# Mutating a minibinder against an MmcQ/YjbR family protein

The target is an MmcQ/YjbR family DNA-binding protein from a Betaproteobacteria bacterium.

Target sequence: MTDYASLVANLHAAGASVKPGKEVDQPFFSVTGKMIEVHGEDVQVFQYPSAAAADAQAAQISPSGTTVGTTKIHWVGPPHFFKTGSLLVLYVGDTDKVLKALDAALGPQFAGM

Starting binder sequence: MLEVEIDEDLKKVTIYEDGKIIDQFFGKKIRYNIIKDILNIWLINEYGGEPDEEIFQYKLKKR

Modelled complex:
């Protein structure tokens, strides 16, 4: 069982609709992510080899989520970054039930708008 | 309708909405991809001592 699988299980337990999706590459993150649909909206899940590696990546994200390392991002919608253990999770959007499901499964967002 | 014109020779990208220019980008290495209905324009500065990158996102389904 992977940390990704545990996230999906936790989202299901919180009553969220979850579908798996394709891989996603963000050039400012060091691992390939997996897209999932949460209540019909895309959420990006990045699993790192350790919690320390996930924390190191998270440290590069500005509080507003507008920079990661040396990259500036003009997001199409408000970004929300969550982390738990070895997972870093990104949701770009403002749908309240998606945010509540992610908050319940992952804890409060640590960066974004 | 959102349309994108990429001119790699002039290092120029133009974004149109309903036939009108809403954004233009010049003078950088340009990459793009589309993830579902989101267009990402990735501008990479290859000179100087440090890379400087900017990503602009556009939603393609705008009606």
């Amino acid at each position: 069982m992977t940390d990704y699988a545990s996230l999906v299980a936790n989202l299901h337990a919180a009553g969220a609709s979850v579908k798996p999706g394709k891989e996603v590459d963000q050039p400012f993150f060091s691992v390939t992510g997996k897209m999932i649909e949460v209540h019909g909206e895309d959420v990006q899940v990045f699993q790192y080899p350790s919690a320390a590696a996930a924390d190191a990546q998270a440290a590069q994200i500005s509080p507003s989520g507008t920079t990661v390392g040396t990259t500036k991002i003009h997001w199409v919608g408000p970004p929300h970054f969550f982390k738990t253990g070895s997972l870093l999770v990104l949701y770009v959007g403002d749908t309240d039930k998606v945010l509540k499901a992610l908050d319940a499964a992952l804890g409060p967002q640590f960066a974004g708008m | 309708m959102l349309e994108v014109e990429i001119d790699e020779d002039l290092k120029k990208v133009t974004i149109y909405e309903d036939g009108k220019i809403i954004d233009q980008f010049f003078g950088k290495k340009i990459r793009y991809n589309i993830i579902k209905d989101i267009l990402n324009i990735w501008l990479i500065n290859e000179y100087g001592g440090e890379p400087d990158e900017e990503i602009f996102q556009y939603k393609l389904k705008k009606r």

All structures and binding effects described here are computed, and none is measured.

## Strands 3 and 4 of the binder

The first candidate is N40Q+P51I, and its predicted hold on the target is tighter than that of the starting design. Asn40, on binder strand 4, has no lasting contact, whereas Gln40, one methylene longer, hydrogen-bonds to target Gln26. In a binder loop, Pro51 grazes target Thr70 and its replacement makes no regular contact. Binder Ile55 also gains target Pro27, although binder Asp37 comes near the like-charged target Asp42. The longer amide may help, but the mutations are not tested separately. This candidate becomes the baseline, the design on which further mutations are made.

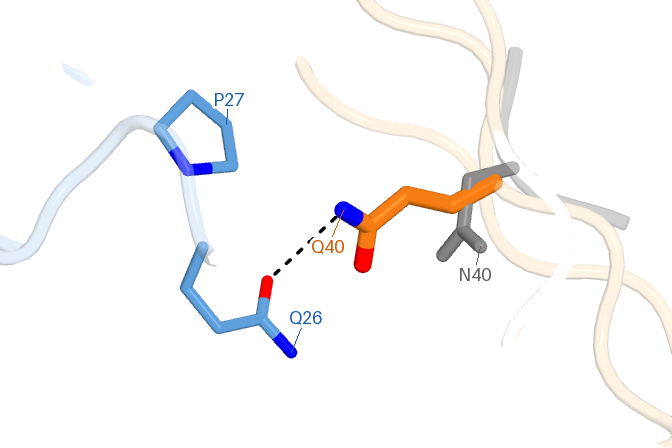
N40Q is shown near target Gln26 and Pro27, with the old side chain gray, the new one orange and target residues blue. Dashes in these pictures mark polar contacts in a single prediction; the text goes by what most predictions agree on, which may be fewer bonds.

After I35T+I38W, the binder is predicted to hold the target far more loosely than the baseline does. Ile35 on strand 3 rests against target Val24, and Ile38 on strand 4 against target Val76. Threonine makes the first pairing more polar, and tryptophan may crowd the second. The candidate cannot be placed reliably on the target, so these explanations are tentative.

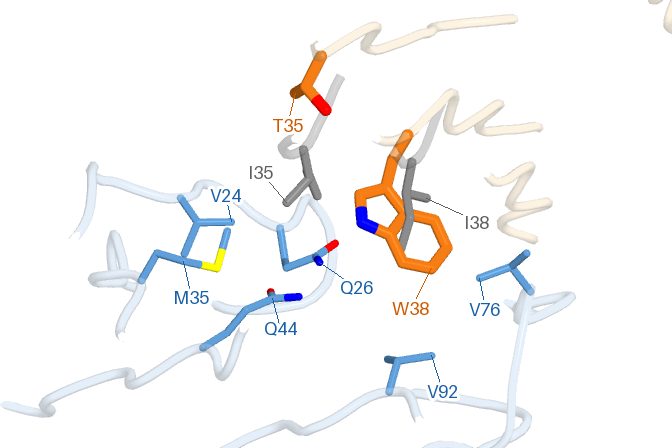
I35T+I38W is overlaid on the earlier pose, with target Val24, Gln26, Met35, Gln44, Val76 and Val92.

## Strand 5 and its surroundings

I55F+K59Q may render the binder far less potent at binding than the baseline, and its modelled position is uncertain. Both sites lie on binder strand 5. Ile55 forms backbone hydrogen bonds with target Lys72 and His74, pairing the strands as in a β-sheet, while its side chain nestles among target Pro27, Phe28, Thr71 and Ile73. A rigid phenyl ring may fit that hollow poorly. Lys59 only brushes target Val76.

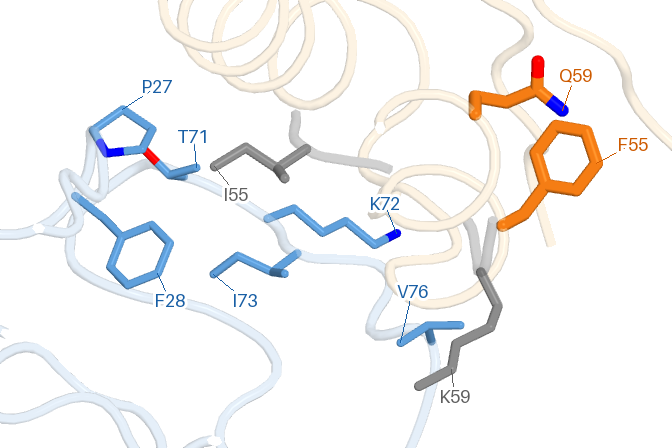
I55F+K59Q is overlaid on the earlier pose, with target Pro27, Phe28, Thr71, Lys72, Ile73 and Val76.

The binder bearing Q40L+I55W is expected to stick far worse than the baseline, with no dependable binding geometry. Leucine cannot reproduce the hydrogen bond from binder Gln40 to target Gln26, and tryptophan is bulkier still than phenylalanine in the space Ile55 fills. Either could be responsible.

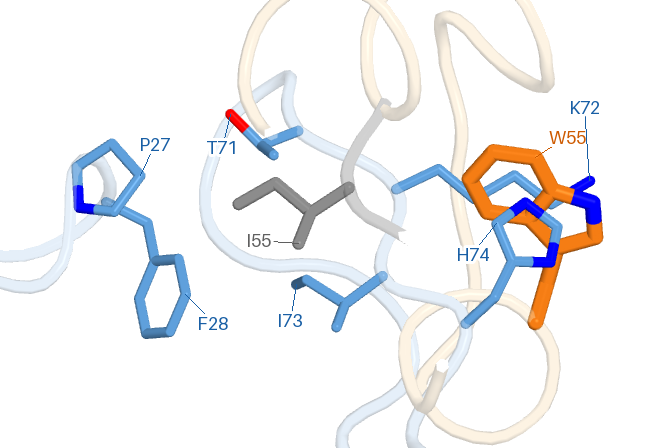
I55W is overlaid on the earlier pose, with target Pro27, Phe28, Thr71, Lys72, Ile73 and His74.

With D9K+G27F, the predicted hold is far looser, and the model settles on no convincing complex. One mutation reverses a charge in a binder loop, and the other adds a ring to strand 3. Neither original residue has a persistent target contact, so the interface does not explain the result.

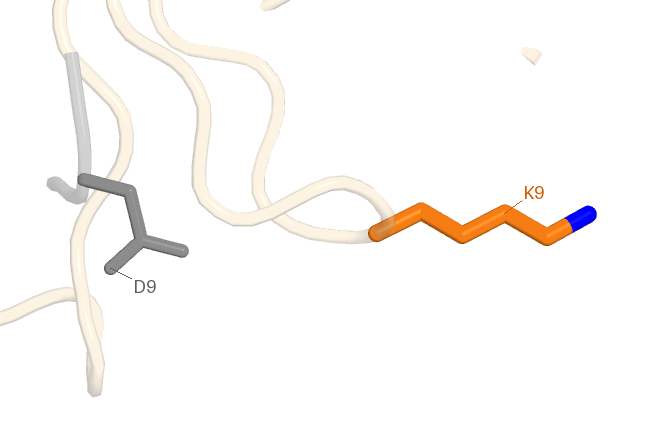
D9K is overlaid on the earlier pose, with no target residue close enough to draw.

After Q40L+K59E, the binder is expected to grip far more loosely than the baseline, and its placement is again doubtful. Leu40 gives up the amide that bonds to target Gln26, while Glu59 reverses the charge beside target Val76. Both Q40L candidates fare badly, which suggests that the amide matters, but each carries a second mutation.

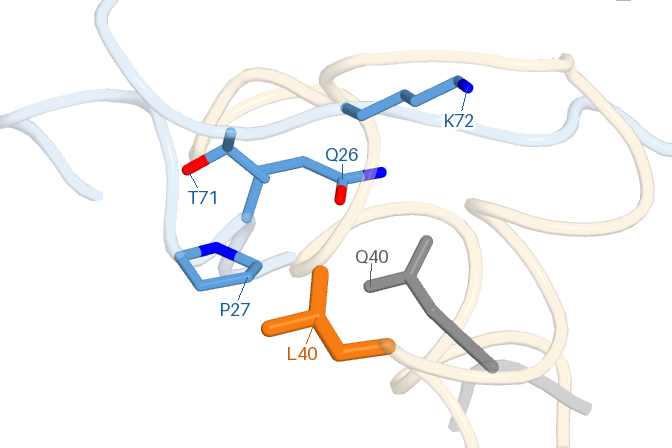
Q40L is overlaid on the earlier pose, with target Gln26, Pro27, Thr71 and Lys72.

I38M+E53F+K59T may make the binder much less potent than the baseline. Glu53, on binder strand 5, lies against target Thr71, hydrogen-bonds to it, and pairs through its backbone with target Lys72. Phenylalanine brings a large ring to this site, while the other mutations alter two binder residues next to target Val76. Without a trustworthy model of the complex, the cause remains open.

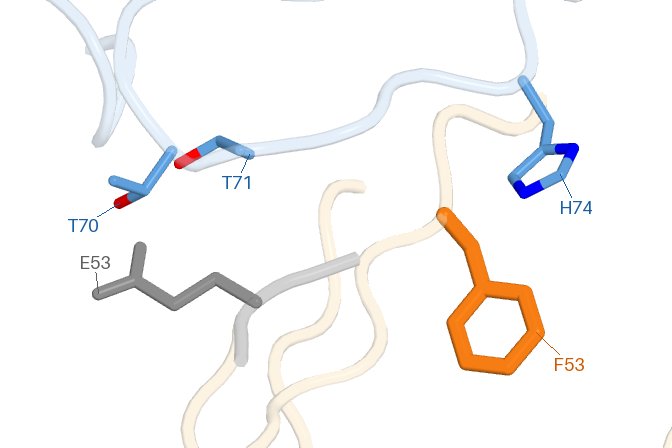
E53F is overlaid on the earlier pose, with target Thr70, Thr71 and His74.

## The loop facing target Thr70

The binder bearing I51E+E53I is predicted to stick about as well as the baseline. Neither isoleucine nor glutamate at binder position 51 engages the target consistently. Ile53 loses the hydrogen bond to target Thr71 but still leans on that residue and keeps the backbone pairing with target Lys72. The lost bond therefore seems dispensable here, perhaps because β-branched isoleucine suits a strand. The baseline is unchanged.

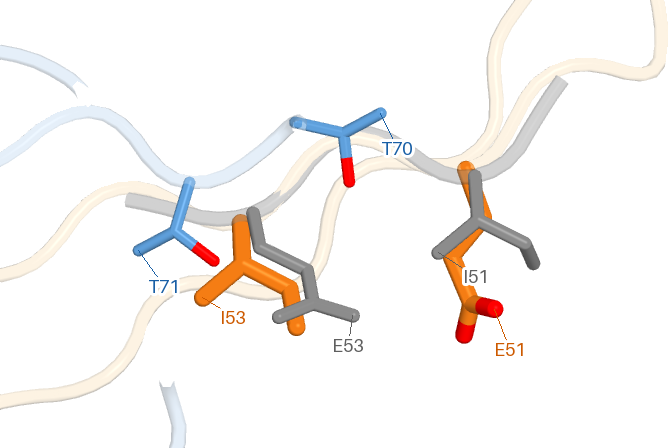
I51E+E53I is shown beside target Thr70 and Thr71.

For F25Y+W42R+E50D, the predicted hold is tighter than the baseline's. Binder position 25, on strand 3, stays out of contact. On strand 4, Arg42 lies against target Pro27 as Trp42 did, which arginine's long aliphatic stem allows. In the loop, Asp50 skims target Thr70, where Glu50 had no regular partner.

The neighboring binder residues change more. Ile51 now meets target Thr70 and Lys72, and Asp52 gains a backbone hydrogen bond with target Thr70. This extension of the pairing plausibly explains the gain, though no single mutation can be credited. All three enter the baseline.

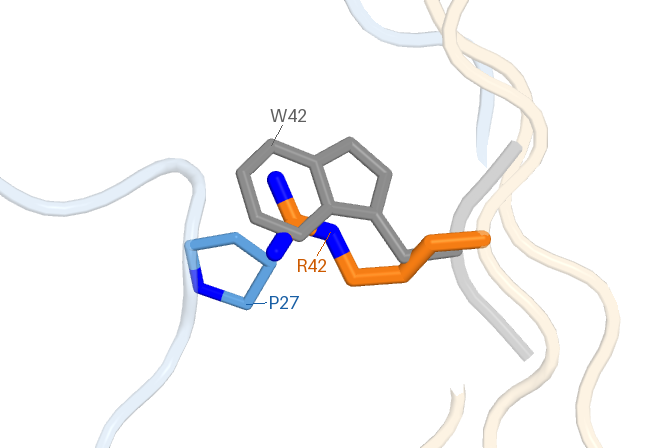
W42R is shown beside target Pro27.

After D52I+E53H+Q57D, the binder is predicted to hold far more loosely than this new baseline, in no well-defined orientation. Binder Asp52 and Glu53 pair with the target at Thr70 and Lys72, and isoleucine cannot supply a side-chain hydrogen bond to target Thr70. Farther along strand 5, Gln57 pairs with target His74, contacts target Trp75 and Val76, and hydrogen-bonds to the latter's backbone. Aspartate is shorter and lacks the amide donor. Both ends of the pairing may thus be disturbed.

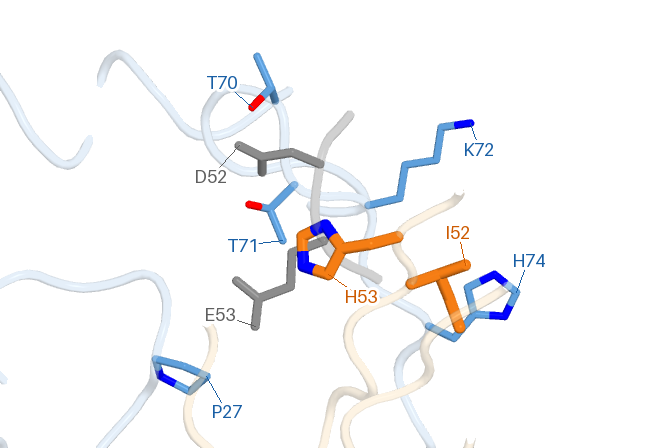
D52I+E53H is shown with target Pro27, Thr70, Thr71, Lys72 and His74.

## Contacts with the target's Pro27 and Val76 loops

Q40T+I55A+K59H may leave the binder far less potent than the baseline, and no credible bound arrangement emerges. Thr40 is probably too short to reach target Gln26, and Ala55 would leave the hollow by target Phe28 and Ile73 largely empty. His59 replaces a lysine at the edge of target Val76. The three effects cannot be separated.

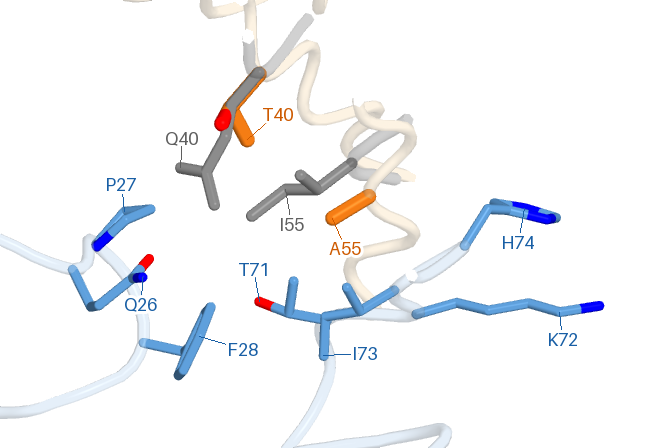
Q40T+I55A is overlaid on the earlier pose, with target Gln26, Pro27, Phe28, Thr71, Lys72, Ile73 and His74.

The binder bearing G27F+K59H is predicted to stick better than the baseline. His59 settles against target Val76, which Lys59 only brushed, and its compact ring may cover the valine better than a flexible chain does. Binder Phe27, like the glycine, has no lasting target contact, and binder Ile55 loses touch with target Pro27. Both mutations appeared earlier in poorly performing candidates, so their effects evidently depend on their companions or the background. The pair joins the baseline.

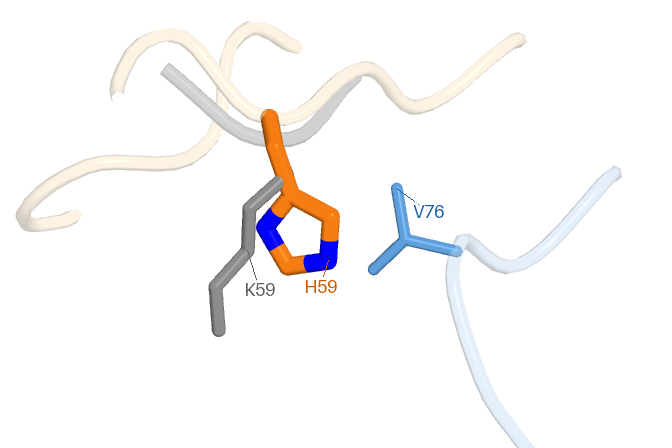
K59H is shown beside target Val76.

With E53M+E54I, the predicted hold is far looser. Binder Glu53 has backbone bonds with target Thr70 and Lys72 and a hydrogen bond to target Thr71, but Met53 only grazes target Thr71, Lys72 and His74. Binder Glu54 lies along target Lys72 and hydrogen-bonds to target His74, whereas Ile54 meets target Pro27, Phe28 and Ile73. Binder Gln57 also loses its bond to the target Val76 backbone.

Neighboring side chains in a strand point in opposite directions, so finding Ile54 on the side used by Ile55 suggests that the strand has slipped. A polar residue at 54 may help keep it in register.

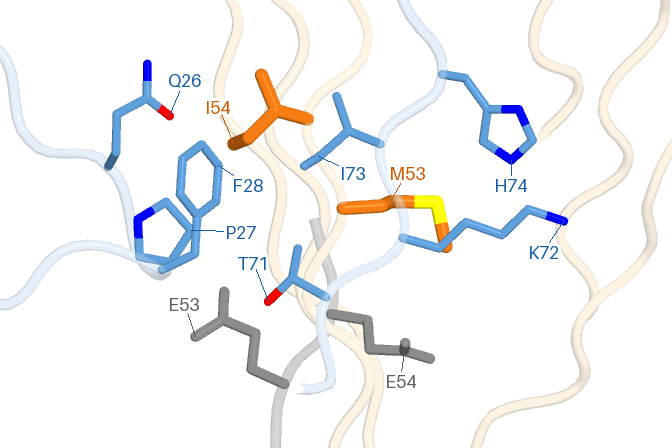
E53M+E54I is shown with the old binder overlaid on the new pose, beside target Gln26, Pro27, Phe28, Thr71, Lys72, Ile73 and His74.

After R31K+N33Q, the binder is expected to hold about as tightly as the baseline. On strand 3, neither residue at 31 makes a sustained contact. Gln33 hydrogen-bonds to the backbone of target Asp25, which Asn33 scarcely reaches, and binder Ile55 regains target Pro27. A peripheral hydrogen bond may do little more than replace one to water. Neither mutation is kept.

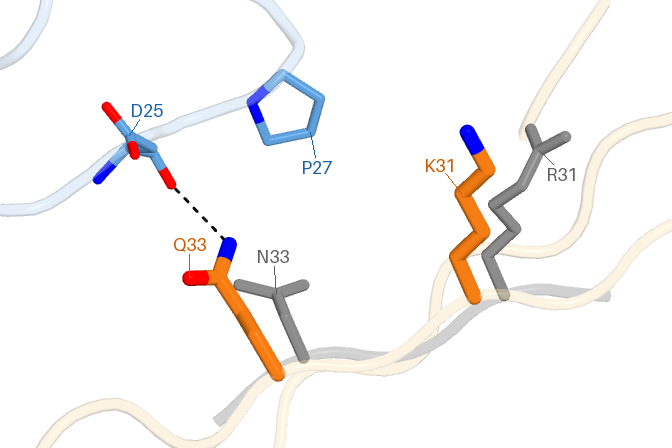
R31K+N33Q is shown with target Asp25 and Pro27.

## Side chains along the paired strands

D50Y+I55V may render the binder far less potent than the baseline. Val55 retains the backbone bonds to target Lys72 and His74 and the contact with target Ile73, but, being one carbon smaller, misses target Phe28 and Thr71. Tyr50 loses the light touch of Asp50 on target Thr70, and binder Ile51 and Asp52 let go of that threonine too. An underfilled hollow and a released loop could both contribute.

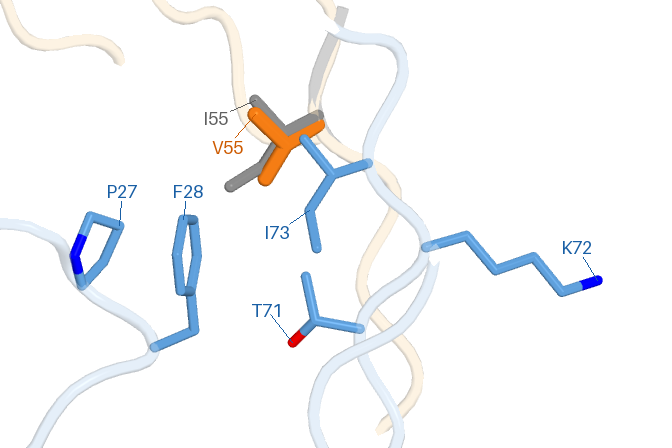
I55V is shown with target Pro27, Phe28, Thr71, Lys72 and Ile73.

The binder bearing D52P+E54Q+F56K is predicted to stick far worse than the baseline. Pro52, with neither a backbone NH nor a polar side chain, loses the hydrogen bonds to target Thr70 and instead touches target Pro27 and bonds through its backbone to target Thr71. Binder Ile51 also leaves target Thr70. Gln54 keeps the hydrogen bond to target His74 but no longer lies along target Lys72, which the glutamate's charge may have attracted. Lys56 still contacts target His74, without the flat ring of Phe56. The displaced loop is a likely contributor.

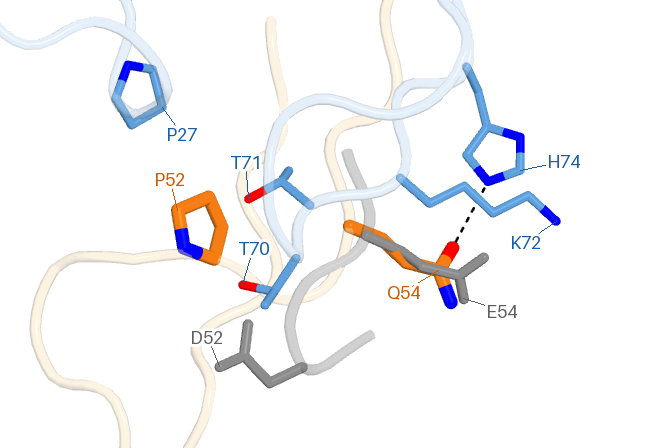
D52P+E54Q is shown with target Pro27, Thr70, Thr71, Lys72 and His74.

For R42N+I55E+F56Y, the predicted hold is far looser, and the bound structure is uncertain. Glu55 would put a charge into the largely nonpolar hollow by target Phe28 and Ile73, at a probable cost in shedding water. Asn42 offers less surface to target Pro27 than arginine, while Tyr56 conserves the ring that faces target His74. Glu55 is the chief suspect on chemical grounds alone.

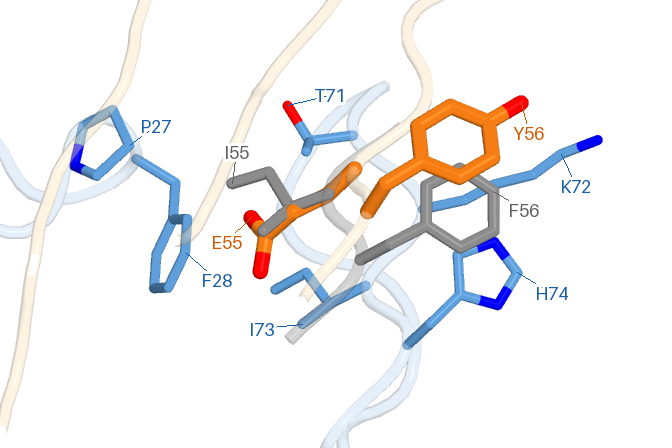
I55E+F56Y is shown with target Pro27, Phe28, Thr71, Lys72, Ile73 and His74.

After I38M+R42H+D52R, the binder is predicted to hold far more loosely than the baseline. Met38 makes fuller contact with target Val76 than Ile38 now does, His42 stays against target Pro27, and binder Ile55 regains that proline. Arg52, however, loses the aspartate's hydrogen bonds to target Thr70, and binder Ile51 also parts from it. Releasing the loop appears to outweigh the added packing.

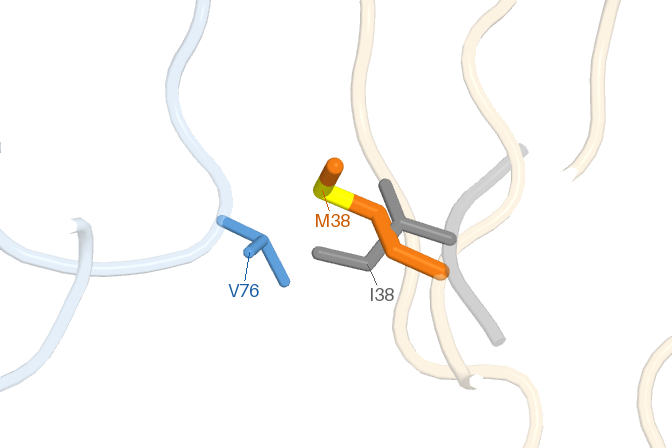
I38M is shown beside target Val76.

I35F+Q57K may make the binder much less potent than the baseline, with no secure placement on the target. Phe35 introduces a larger, flatter side chain against target Val24. Lys57 replaces the neutral amide that bonds to the target Val76 backbone with a charge beside target Trp75 and Val76. Either could upset the fit, and the baseline stands.

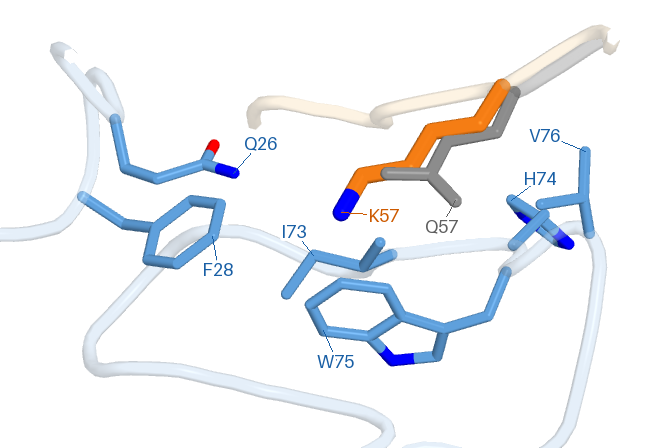
Q57K is overlaid on the earlier pose, with target Gln26, Phe28, Ile73, His74, Trp75 and Val76.

## What the target wants from a binder

The best design carries F25Y+G27F+N40Q+W42R+E50D+P51I+K59H. It is predicted to bind far better than the starting design, and its interface is modelled with confidence.

Final binder sequence: MLEVEIDEDLKKVTIYEDGKIIDQYFFKKIRYNIIKDILQIRLINEYGGDIDEEIFQYHLKKR

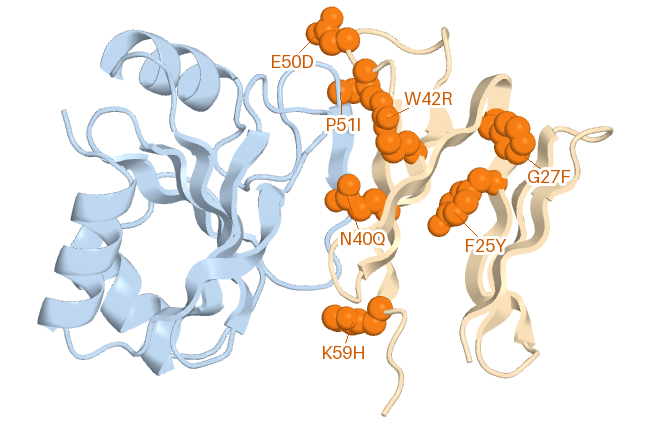
The final complex is shown with the target pale blue, the binder pale orange and the side chains that differ from the start as orange spheres.

The predictions favor a binder whose residues 52 to 57 pair, backbone to backbone, with target Thr70, Lys72 and His74. At the center they favor Ile55, set among target Phe28, Thr71 and Ile73. Every candidate with a smaller, aromatic or charged residue there does far worse, though always alongside other mutations.

At one end of the pairing, the favored binder has Ile51 and Asp52 engaging target Thr70. Position 53 tolerates isoleucine as well as glutamate, at least before that loop engages. Polar Glu54 and aromatic Phe56 face target His74, and at the other end the amide of Gln57 and the ring of His59 meet target Val76.

Around this strand, the favored binder offers nonpolar Ile35 to target Val24, a long amide at 40 to target Gln26, and the stem of Arg42 to target Pro27. Binder Lys36 forms salt bridges with target Glu37 and Asp42, although its importance is untested.

The predictions argue against resizing Ile55, making position 54 hydrophobic, putting a charge at 57 or pulling the loop away from target Thr70. Extra contacts at the margins do not appear to compensate for disturbing the paired strand.